One acidic residue stands out in this site, because nearly every charged neighbor it has is a lysine or an arginine. The site lies on the bacterial small ribosomal subunit protein bS20, and the binder is a nanobody. No binding was measured here: the structures, the contacts and every effect on affinity come from computer models.

Target, bS20: MPNIASAKKRTRQNEKRRLKNQAEKSAIRTQEKKLRALVAEKKLEEAQKAQVQLSSLVDKAAKRNLVHKNAASRKKARTAQLVKKASAPAAT

Starting nanobody: QVQLQESGGGLVQAGGSLRLSCAASGRTSSIEDMGWFRQAPGKEREFVATIFLYDGSTYYTDSVKGRFTISRDNAKNTVYLQMNSLKPDDTAVYYCAATEFGFWRDYEPSDFDYWGQGTQVTVSS

In silico complex, binder last:
Amino acid sequence: MPNIASAKKRTRQNEKRRLKNQAEKSAIRTQEKKLRALVAEKKLEEAQKAQVQLSSLVDKAAKRNLVHKNAASRKKARTAQLVKKASAPAAT
Amino acid sequence: QVQLQESGGGLVQAGGSLRLSCAASGRTSSIEDMGWFRQAPGKEREFVATIFLYDGSTYYTDSVKGRFTISRDNAKNTVYLQMNSLKPDDTAVYYCAATEFGFWRDYEPSDFDYWGQGTQVTVSS
């Protein structure tokens, strides 16, 4: 059973970890908003670059167990589809 | 703008069951997760369960696993929380929540964009 000093140190480490996790979540949310704004503005080259960056952030989060692997794969797939649909020519 | 409307709360004896519903309206097409939080008097709002609307994947806090089930209707406009084997410790205001940015392993209230008004669940011993 850890002594009081050890439990107090673990509490501080847990809070630092929580804040880091919230920052990473915020970074992902911000990048997805950027991607969707770029698609809406039809800046498709920039949107493609933003989607690659979003994928990287999501993969990093999945490796750190911040997000479930199936959810990470789904977010990557959905955002790639968003860019692909926005880049597709109109059907003839 | 998304609006969430909860129903199904009430008073129930320990060991009993309740089913909560949450109907979403407005611009719901961007919602990735819907879920439930609860807040007991004098405590912080805590995560209970979420469902990923596209594929129905579900996640629960440990204290409700095996007793609570989150589900959705076919139209993905309504989520349900079936609460079985209720305990006095489950007494709380239950809040429906929705987010455009979902499926974290540890959910906090700040992860959710839209909230319902809350519905009281009281479990008497």

Residues are numbered sequentially along each chain as shown. The acidic residue is the target's E32. Around it, the target's helices supply R18, K25, R29, R74, K75 and R78, with I28 and A71 as small greasy patches. A loop from N65 to H68 completes the site.

The starting nanobody answers this positive surface mostly with acids. Its own E32, in CDR1, pairs with the target's K75 and R78, although it also lies close to the target's E32, a like charge. In CDR3, D106 and D111 pair with K25, E108 with R18, and D113 with R29. Aromatic residues fill in between: F52, Y54 and Y59 in CDR2, and F101, F103 and W104 in CDR3. R105 lies along the target's loop and shares a backbone-to-backbone hydrogen bond with L66.

Each step below is compared with the baseline, meaning the best design so far.

### Step 1: Y54E/F101K

Affinity after Y54E/F101K is predicted to stand below that of the baseline, by a plain margin. The starting design stays the baseline. In it, the binder's Y54 rests on the target's R74 and R78, and F101 sits against R29, E32 and K33. The model gives no reliable placement for the double variant, so its new contacts can't be read. One possible reason is that a lysine at 101 brings positive charge close to R29 and K33. The two substitutions were made together, so neither can be blamed alone.

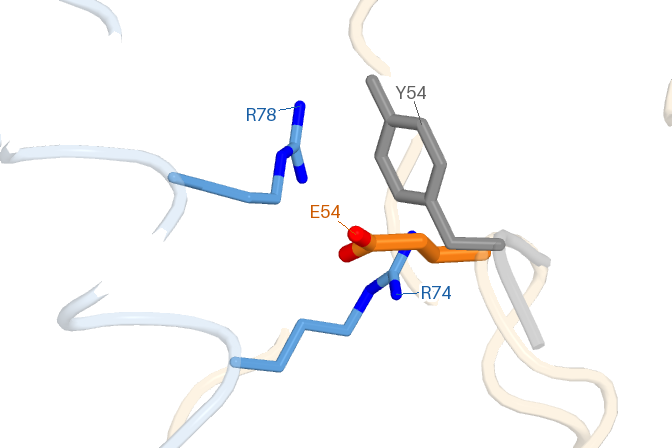
Y54E, with the old side chain gray, the new one orange and the target's R74 and R78 blue, the variant laid onto the earlier design's pose. These views use one predicted model apiece and draw its polar contacts as dashes; the discussion ignores those that don't recur across predictions.

### Step 2: F103W/R105D

For the binder carrying F103W/R105D, the association with the target is predicted to be favored over the baseline, by a plain margin. This variant becomes the baseline. F103 touched only A71, whereas W103 lies against K25, I28, R29 and V67. R105 gives up its place along the loop, and D105 makes only light contact with N21, K25 and L66. The whole binder shifts, and its neighbor W104 now covers N65 to H68 and holds the backbone bond with L66. The binder's E32 trades K75 for R74 and moves away from the target's E32. A larger aromatic surface and one less positive charge on the binder both plausibly help, but the pair can't be separated.

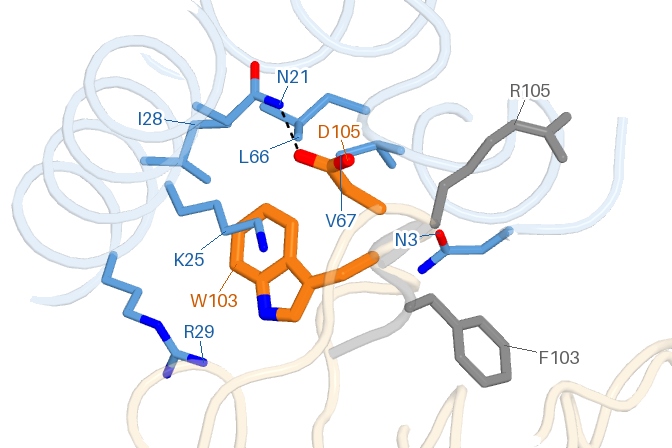
F103W and R105D beside the target's N3, N21, K25, I28, R29, L66 and V67.

### Step 3: Y54L/D111E

With Y54L/D111E in place, the binder is predicted to underperform the baseline by a large margin, so the baseline is kept. There, Y54 lies on the target's N70 and R74. D111 pairs with K25 through its charge, and its backbone bonds to R29. No dependable pose comes out for the variant, so the contacts can't show what fails. Leucine lacks tyrosine's aromatic ring, while glutamate keeps the charge of aspartate on a longer side chain. Either change could matter, and this step doesn't tell them apart.

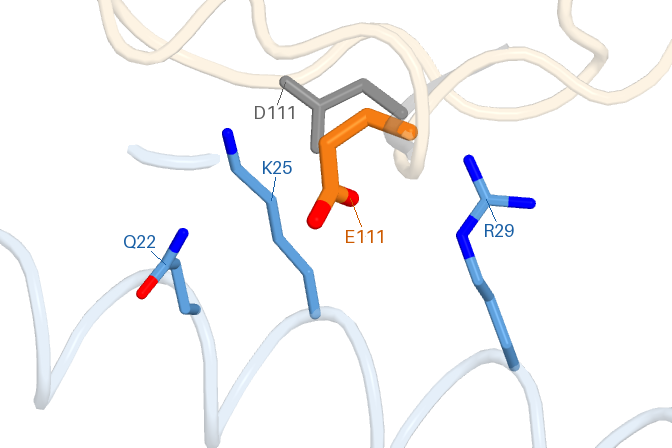
D111E near the target's Q22, K25 and R29, the variant laid onto the earlier design's pose.

### Step 4: F52R/W103Y

The F52R/W103Y variant is predicted to bind the target far less avidly than the baseline, which stays in place. F52 sat on the target's H68, and R52 only grazes it. W103 covered K25, I28, R29 and V67, while Y103 keeps just K25 and V67. Nearby, F101 slides from R29 and E32 toward V58 and V67, and G102 loses its backbone-to-backbone bond with H68. Adding an arginine near an already basic surface is a likely handicap, though the smaller ring at 103 may share in the loss.

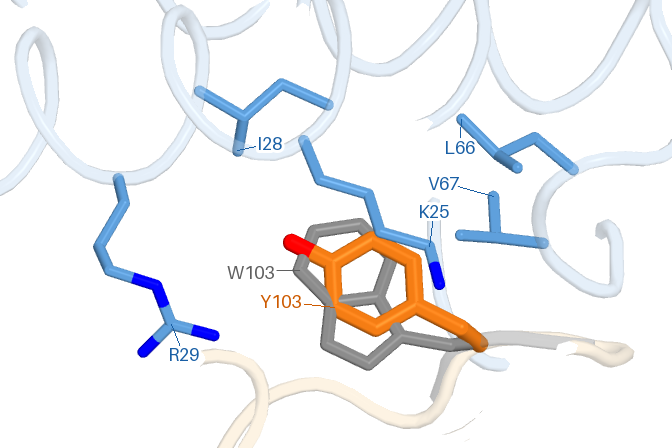
W103Y near the target's K25, I28, R29, L66 and V67.

### Step 5: F52R/W103F

Carrying F52R/W103F, the binder is predicted to bind much worse than the baseline, and the baseline doesn't change. As in the previous step, R52 replaces an aromatic residue that rests on H68, and a smaller ring replaces W103 over K25, I28, R29 and V67. The model doesn't settle on a trustworthy pose, so there are no new contacts to compare. Extra positive charge at 52 is again a reasonable suspect. F52R is common to both steps, so neither one isolates the effect of position 103.

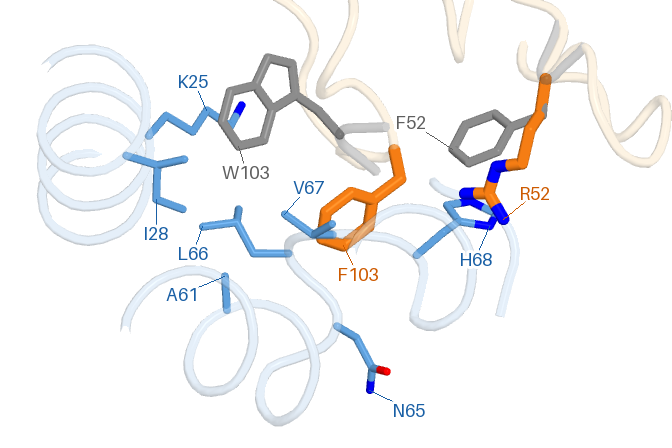
W103F and F52R near the target's K25, I28, A61, N65, L66, V67 and H68, the variant laid onto the earlier design's pose.

### Step 6: F52K/W104E

A double change is made to the binder: F52K/W104E. The predicted outcome for binding is a plain improvement, and this variant becomes the baseline. K52 gives up F52's contact with H68 and finds no lasting partner on the target. E104 keeps everything W104 had: contact with N65, L66, V67 and H68, and the backbone-to-backbone bond with L66. Elsewhere, D105 now pairs with K25, and Y54 hydrogen-bonds to R78 while leaving N70. An added acid suits a target this rich in lysine and arginine, which may explain part of the gain. The share owed to each substitution is unknown.

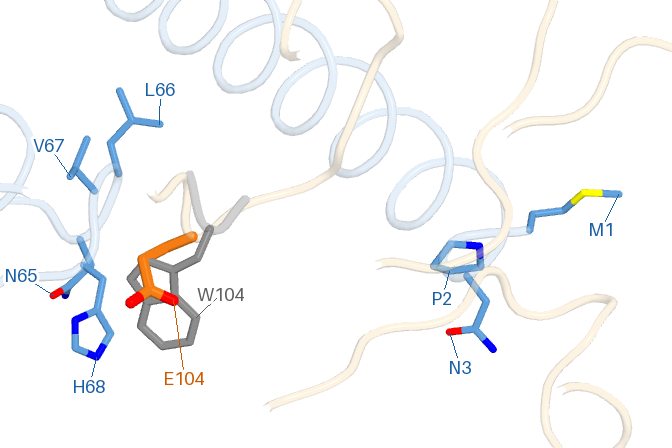
W104E near the target's M1, P2, N3, N65, L66, V67 and H68.

### Step 7: S29L

Affinity after S29L is predicted to stand about level with that of the baseline, which is kept. S29, in CDR1, reaches the target through its backbone, which hydrogen-bonds to R78. L29 makes the same bond. Because the contact doesn't use the side chain, swapping a small polar residue for a greasy one plausibly changes little.

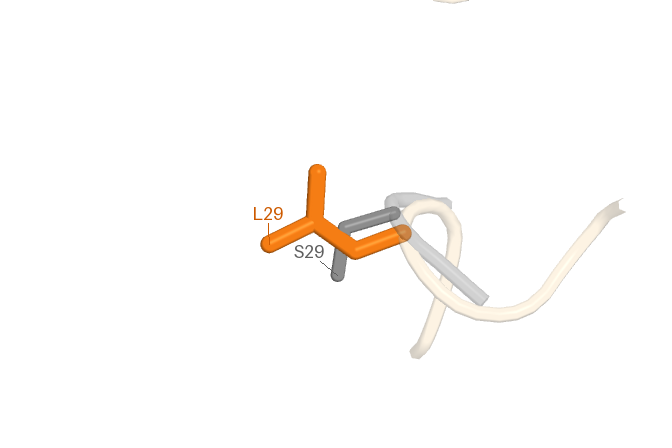
S29L, with no target residue close enough to be drawn.

### Step 8: E32L

For the binder carrying E32L, the association with the target is predicted to be strongly disfavored relative to the baseline, which remains. The binder's E32 touches A71 and forms salt bridges with R74 and R78. L32 still touches A71 and R74, but it has no charge to offer either arginine. The pose shifts too: Y54 leaves both R74 and R78, and E100 loses its backbone bond to K75. The missing negative charge is the likeliest cause.

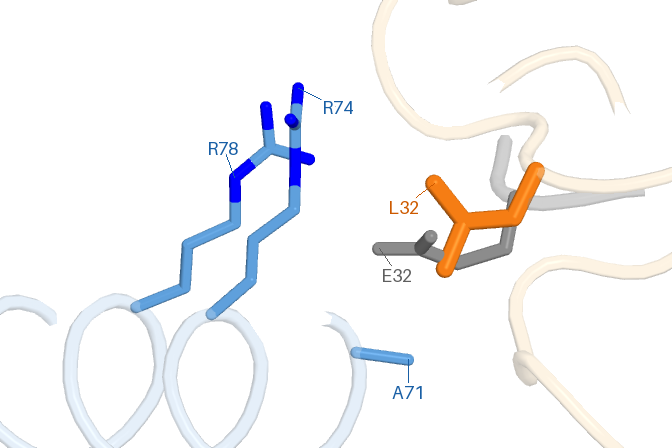
E32L near the target's A71, R74 and R78.

### Step 9: G102M

With G102M in place, the binder is predicted to underperform the baseline by a plain margin, and the baseline holds. G102 meets the target through a backbone-to-backbone hydrogen bond with H68. M102 keeps that bond and adds contact with H68 and A71, so the position itself seems to gain. The losses are next door, where the binder's E32 no longer touches A71 and Y54 drops its hydrogen bond to R78. Perhaps the bulkier side chain crowds these neighbors.

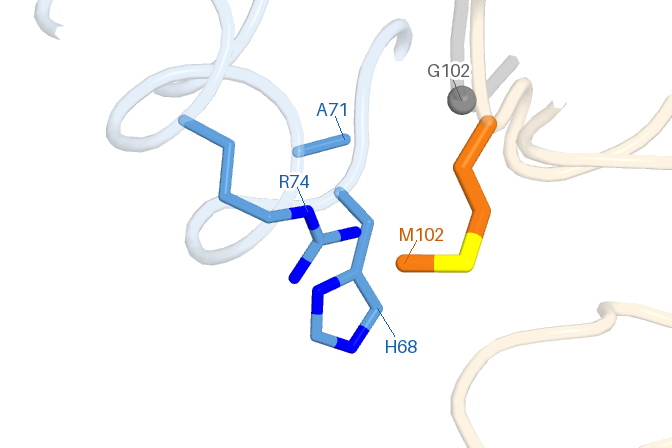
G102M near the target's H68, A71 and R74.

### Step 10: S30R/F112L

The S30R/F112L variant is predicted to bind the target far less avidly than the baseline, which carries on unchanged. Both original residues have only slight contact, S30 with R78 and F112 with R29, and neither replacement makes a lasting one. Yet the pose moves: the binder's E32 loses A71 and its salt bridge with R78, and Y54 comes away from R74. An arginine placed near R78 may be repelled by it, but F112L could also contribute.

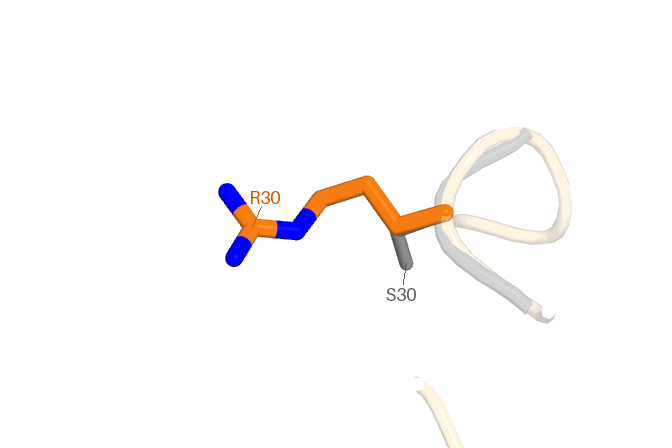
S30R, the old binder laid onto the new pose, with no target residue close enough to be drawn.

### Step 11: W103I/E104M

Carrying W103I/E104M, the binder is predicted to bind about as well as the baseline, which is retained. I103 keeps only faint contact with K25 and L66, far less than W103 had. M104 holds the whole stretch from N65 to H68 and the backbone bond with L66, just as E104 did. K52 now reaches H68, and F101 adds K25 and V67, while E100 loses its backbone bond to K75. These new contacts may offset the lost tryptophan surface, though the contacts alone can't prove it.

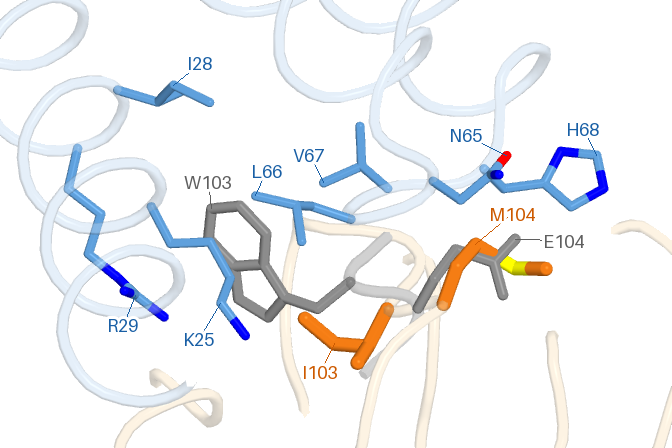
E104M and W103I near the target's K25, I28, R29, N65, L66, V67 and H68.

### Step 12: D111W/D113W

Two changes are made to the binder: D111W/D113W. The predicted outcome for binding is a large decline, and the baseline stays. D111 pairs with K25 and bonds to R29 through its backbone, and D113 pairs with R29. W111 merely lies against K25, and W113 sits by K33. E100 does gain a salt bridge with R36, but G102 loses its backbone bond with H68. Removing two negative charges from a basic patch is the simplest explanation, with the share of each unresolved.

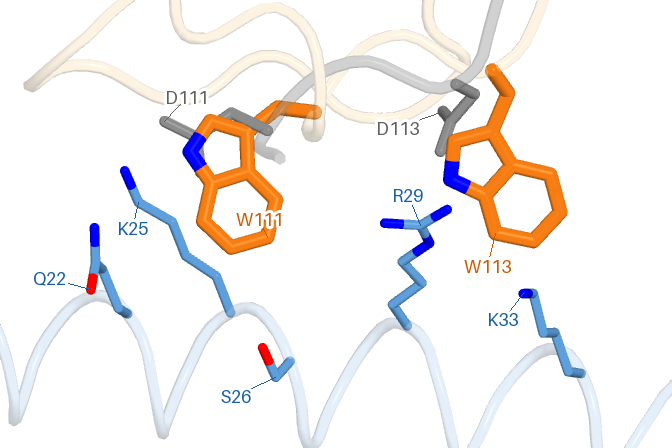
D111W and D113W near the target's Q22, K25, S26, R29 and K33.

### Step 13: Y54F

Affinity after Y54F is predicted to stand about level with that of the baseline, which is kept. Y54 lies on R74 and hydrogen-bonds to R78. F54 stays on R74 but has no hydroxyl, so the bond to R78 disappears. The aromatic contact with R74 probably matters more here than the hydrogen bond.

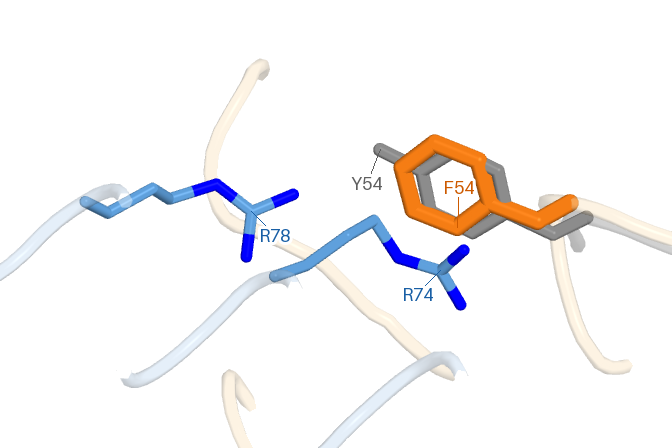
Y54F near the target's R74 and R78.

### Step 14: E32D

For the binder carrying E32D, the association with the target is predicted to be strongly disfavored relative to the baseline, which stays. D32 has the same charge as E32 but a shorter side chain. It keeps the salt bridge with R74 and loses both the one with R78 and the contact with A71. Y54 also leaves R74 and R78 for H68, and the backbone bond from S29 to R78 is lost. The shorter reach is a likely reason.

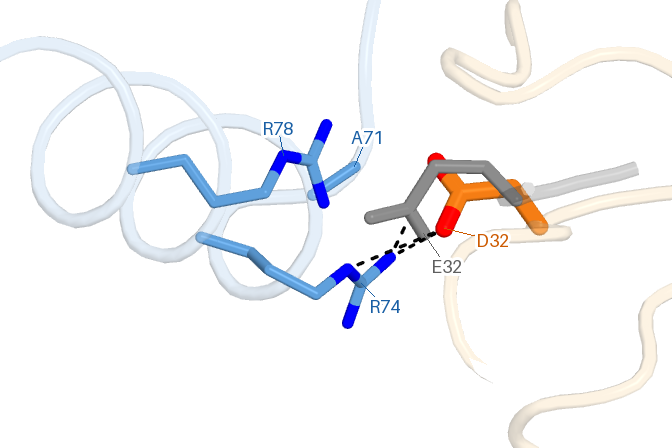
E32D near the target's A71, R74 and R78.

### Step 15: Y54W

With Y54W in place, the binder is predicted to match the baseline closely, and the baseline is unchanged. W54 stays on R74 and loses the hydrogen bond to R78, exactly as F54 does. A larger ring appears to serve as well as a smaller one, which fits a role based on aromatic surface.

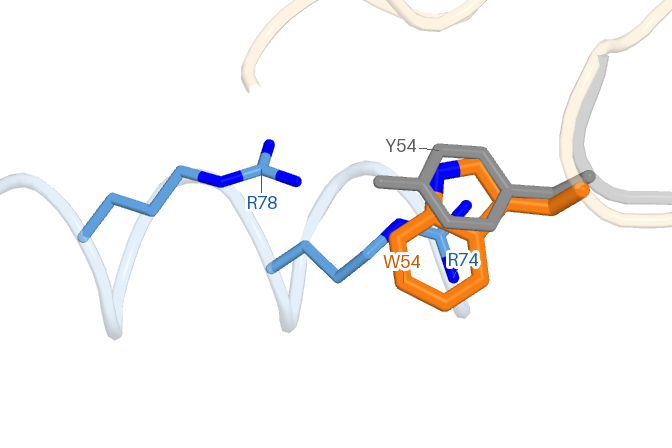
Y54W near the target's R74 and R78.

### Step 16: E32D/E108D

The E32D/E108D variant is predicted to bind the target far less avidly than the baseline, which remains. D32 again pairs with R74 alone. D108 loses E108's salt bridge with R18 and only brushes Q22. The pose shifts, and D113 no longer pairs with R29. Both acids are shortened, which may cost reach, but E32D alone already brings a large predicted loss, so this step says little about 108.

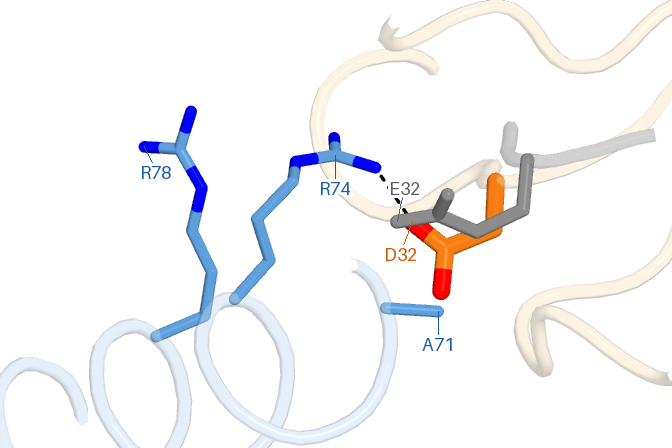
E32D near the target's A71, R74 and R78.

### Step 17: E108H

Carrying E108H, the binder is predicted to bind about as well as the baseline, which is kept. E108 lies on R18 and forms a salt bridge with it, while H108 makes no lasting contact. Losing an ion pair without a predicted penalty suggests that this one adds little, perhaps because it sits at the edge of the contact.

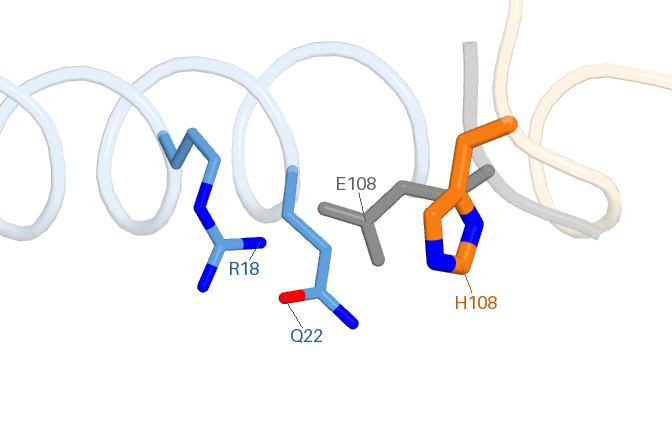
E108H near the target's R18 and Q22.

### Step 18: G102P

A change is made to the binder: G102P. The predicted outcome for binding is a large decline, and the baseline stays. P102 touches A71 but loses the backbone bond with H68. The binder's E32 also leaves A71, Y54 loses R78, and F101 leaves R29. Proline is rigid and limits backbone hydrogen bonding, a likely part of the problem. It isn't the only risk here, since M102 keeps the bond and still fares worse.

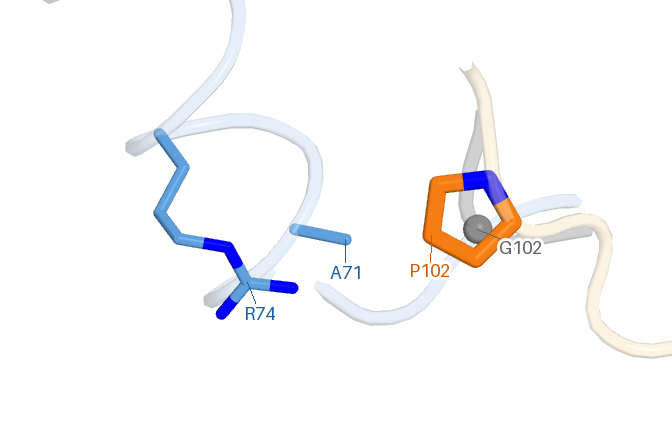
G102P near the target's A71 and R74.

### Step 19: D105V

Affinity after D105V is predicted to stand above that of the baseline, by a plain margin, and this variant becomes the baseline. D105 formed a salt bridge with K25. V105 can't, but its backbone hydrogen-bonds to K25 instead. Around it, K52 settles on H68, the side chain of E104 bonds to the backbone of H68, and that of D106 bonds to N21. These polar contacts plausibly repay the lost ion pair.

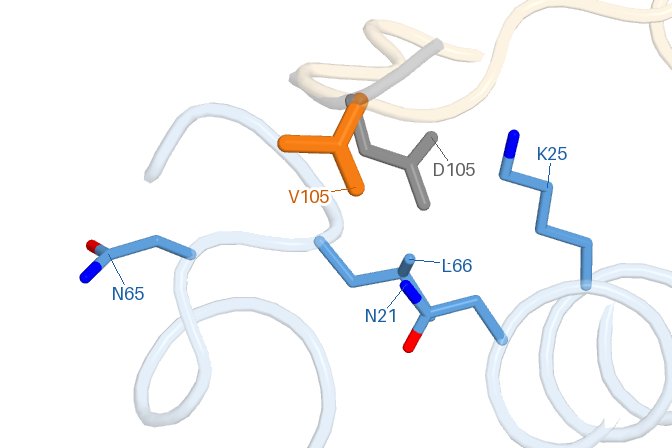
D105V near the target's N21, K25, N65 and L66.

### The best design

The design from step 19 is the best overall, and it is predicted to bind far better than the starting nanobody. It differs from it by F52K, F103W, W104E and R105V.

Final nanobody: QVQLQESGGGLVQAGGSLRLSCAASGRTSSIEDMGWFRQAPGKEREFVATIKLYDGSTYYTDSVKGRFTISRDNAKNTVYLQMNSLKPDDTAVYYCAATEFGWEVDYEPSDFDYWGQGTQVTVSS

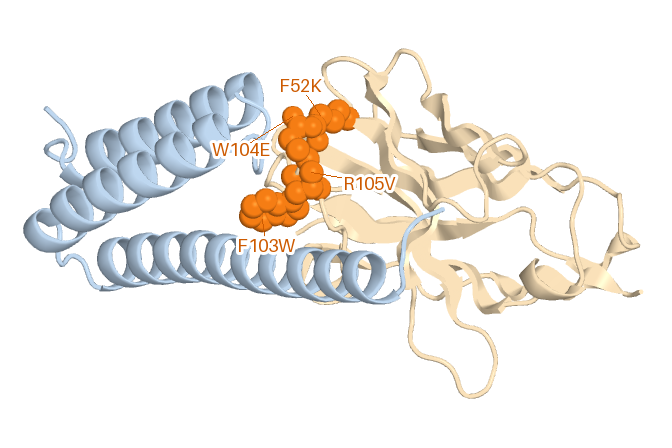
The whole final complex, with the target pale blue, the binder pale orange and the side chains that differ from the start shown as orange spheres.

### What this target wants from a binder

The predictions favor a binder that meets a basic surface with well-placed acids and a few aromatic residues. The clearest case is position 32, which wants glutamate: it reaches both R74 and R78, and leucine and aspartate each bring a large predicted loss on their own.

Position 54 wants an aromatic ring over R74. Tyrosine, phenylalanine and tryptophan are predicted to be equivalent, while glutamate and leucine appear only in pairs that do worse. Position 102 wants glycine, since both methionine and proline are predicted to hurt.

Aspartates at 111 and 113 face K25 and R29 and are best kept, though they were only replaced together. Not every acid pays, however. E108 can become histidine at no clear cost, and valine is predicted to beat aspartate at 105.

Along the loop from N65 to H68, position 104 is tolerant: tryptophan, glutamate and methionine all hold the same contacts. Tryptophan at 103 covers the most surface, but isoleucine is tolerated alongside E104M, so its own value is uncertain.

The main thing to avoid is careless positive charge. Arginine at 52 or 30 and lysine at 101 all occur in pairs that lose. The rule has limits, because lysine at 52 is part of the best design.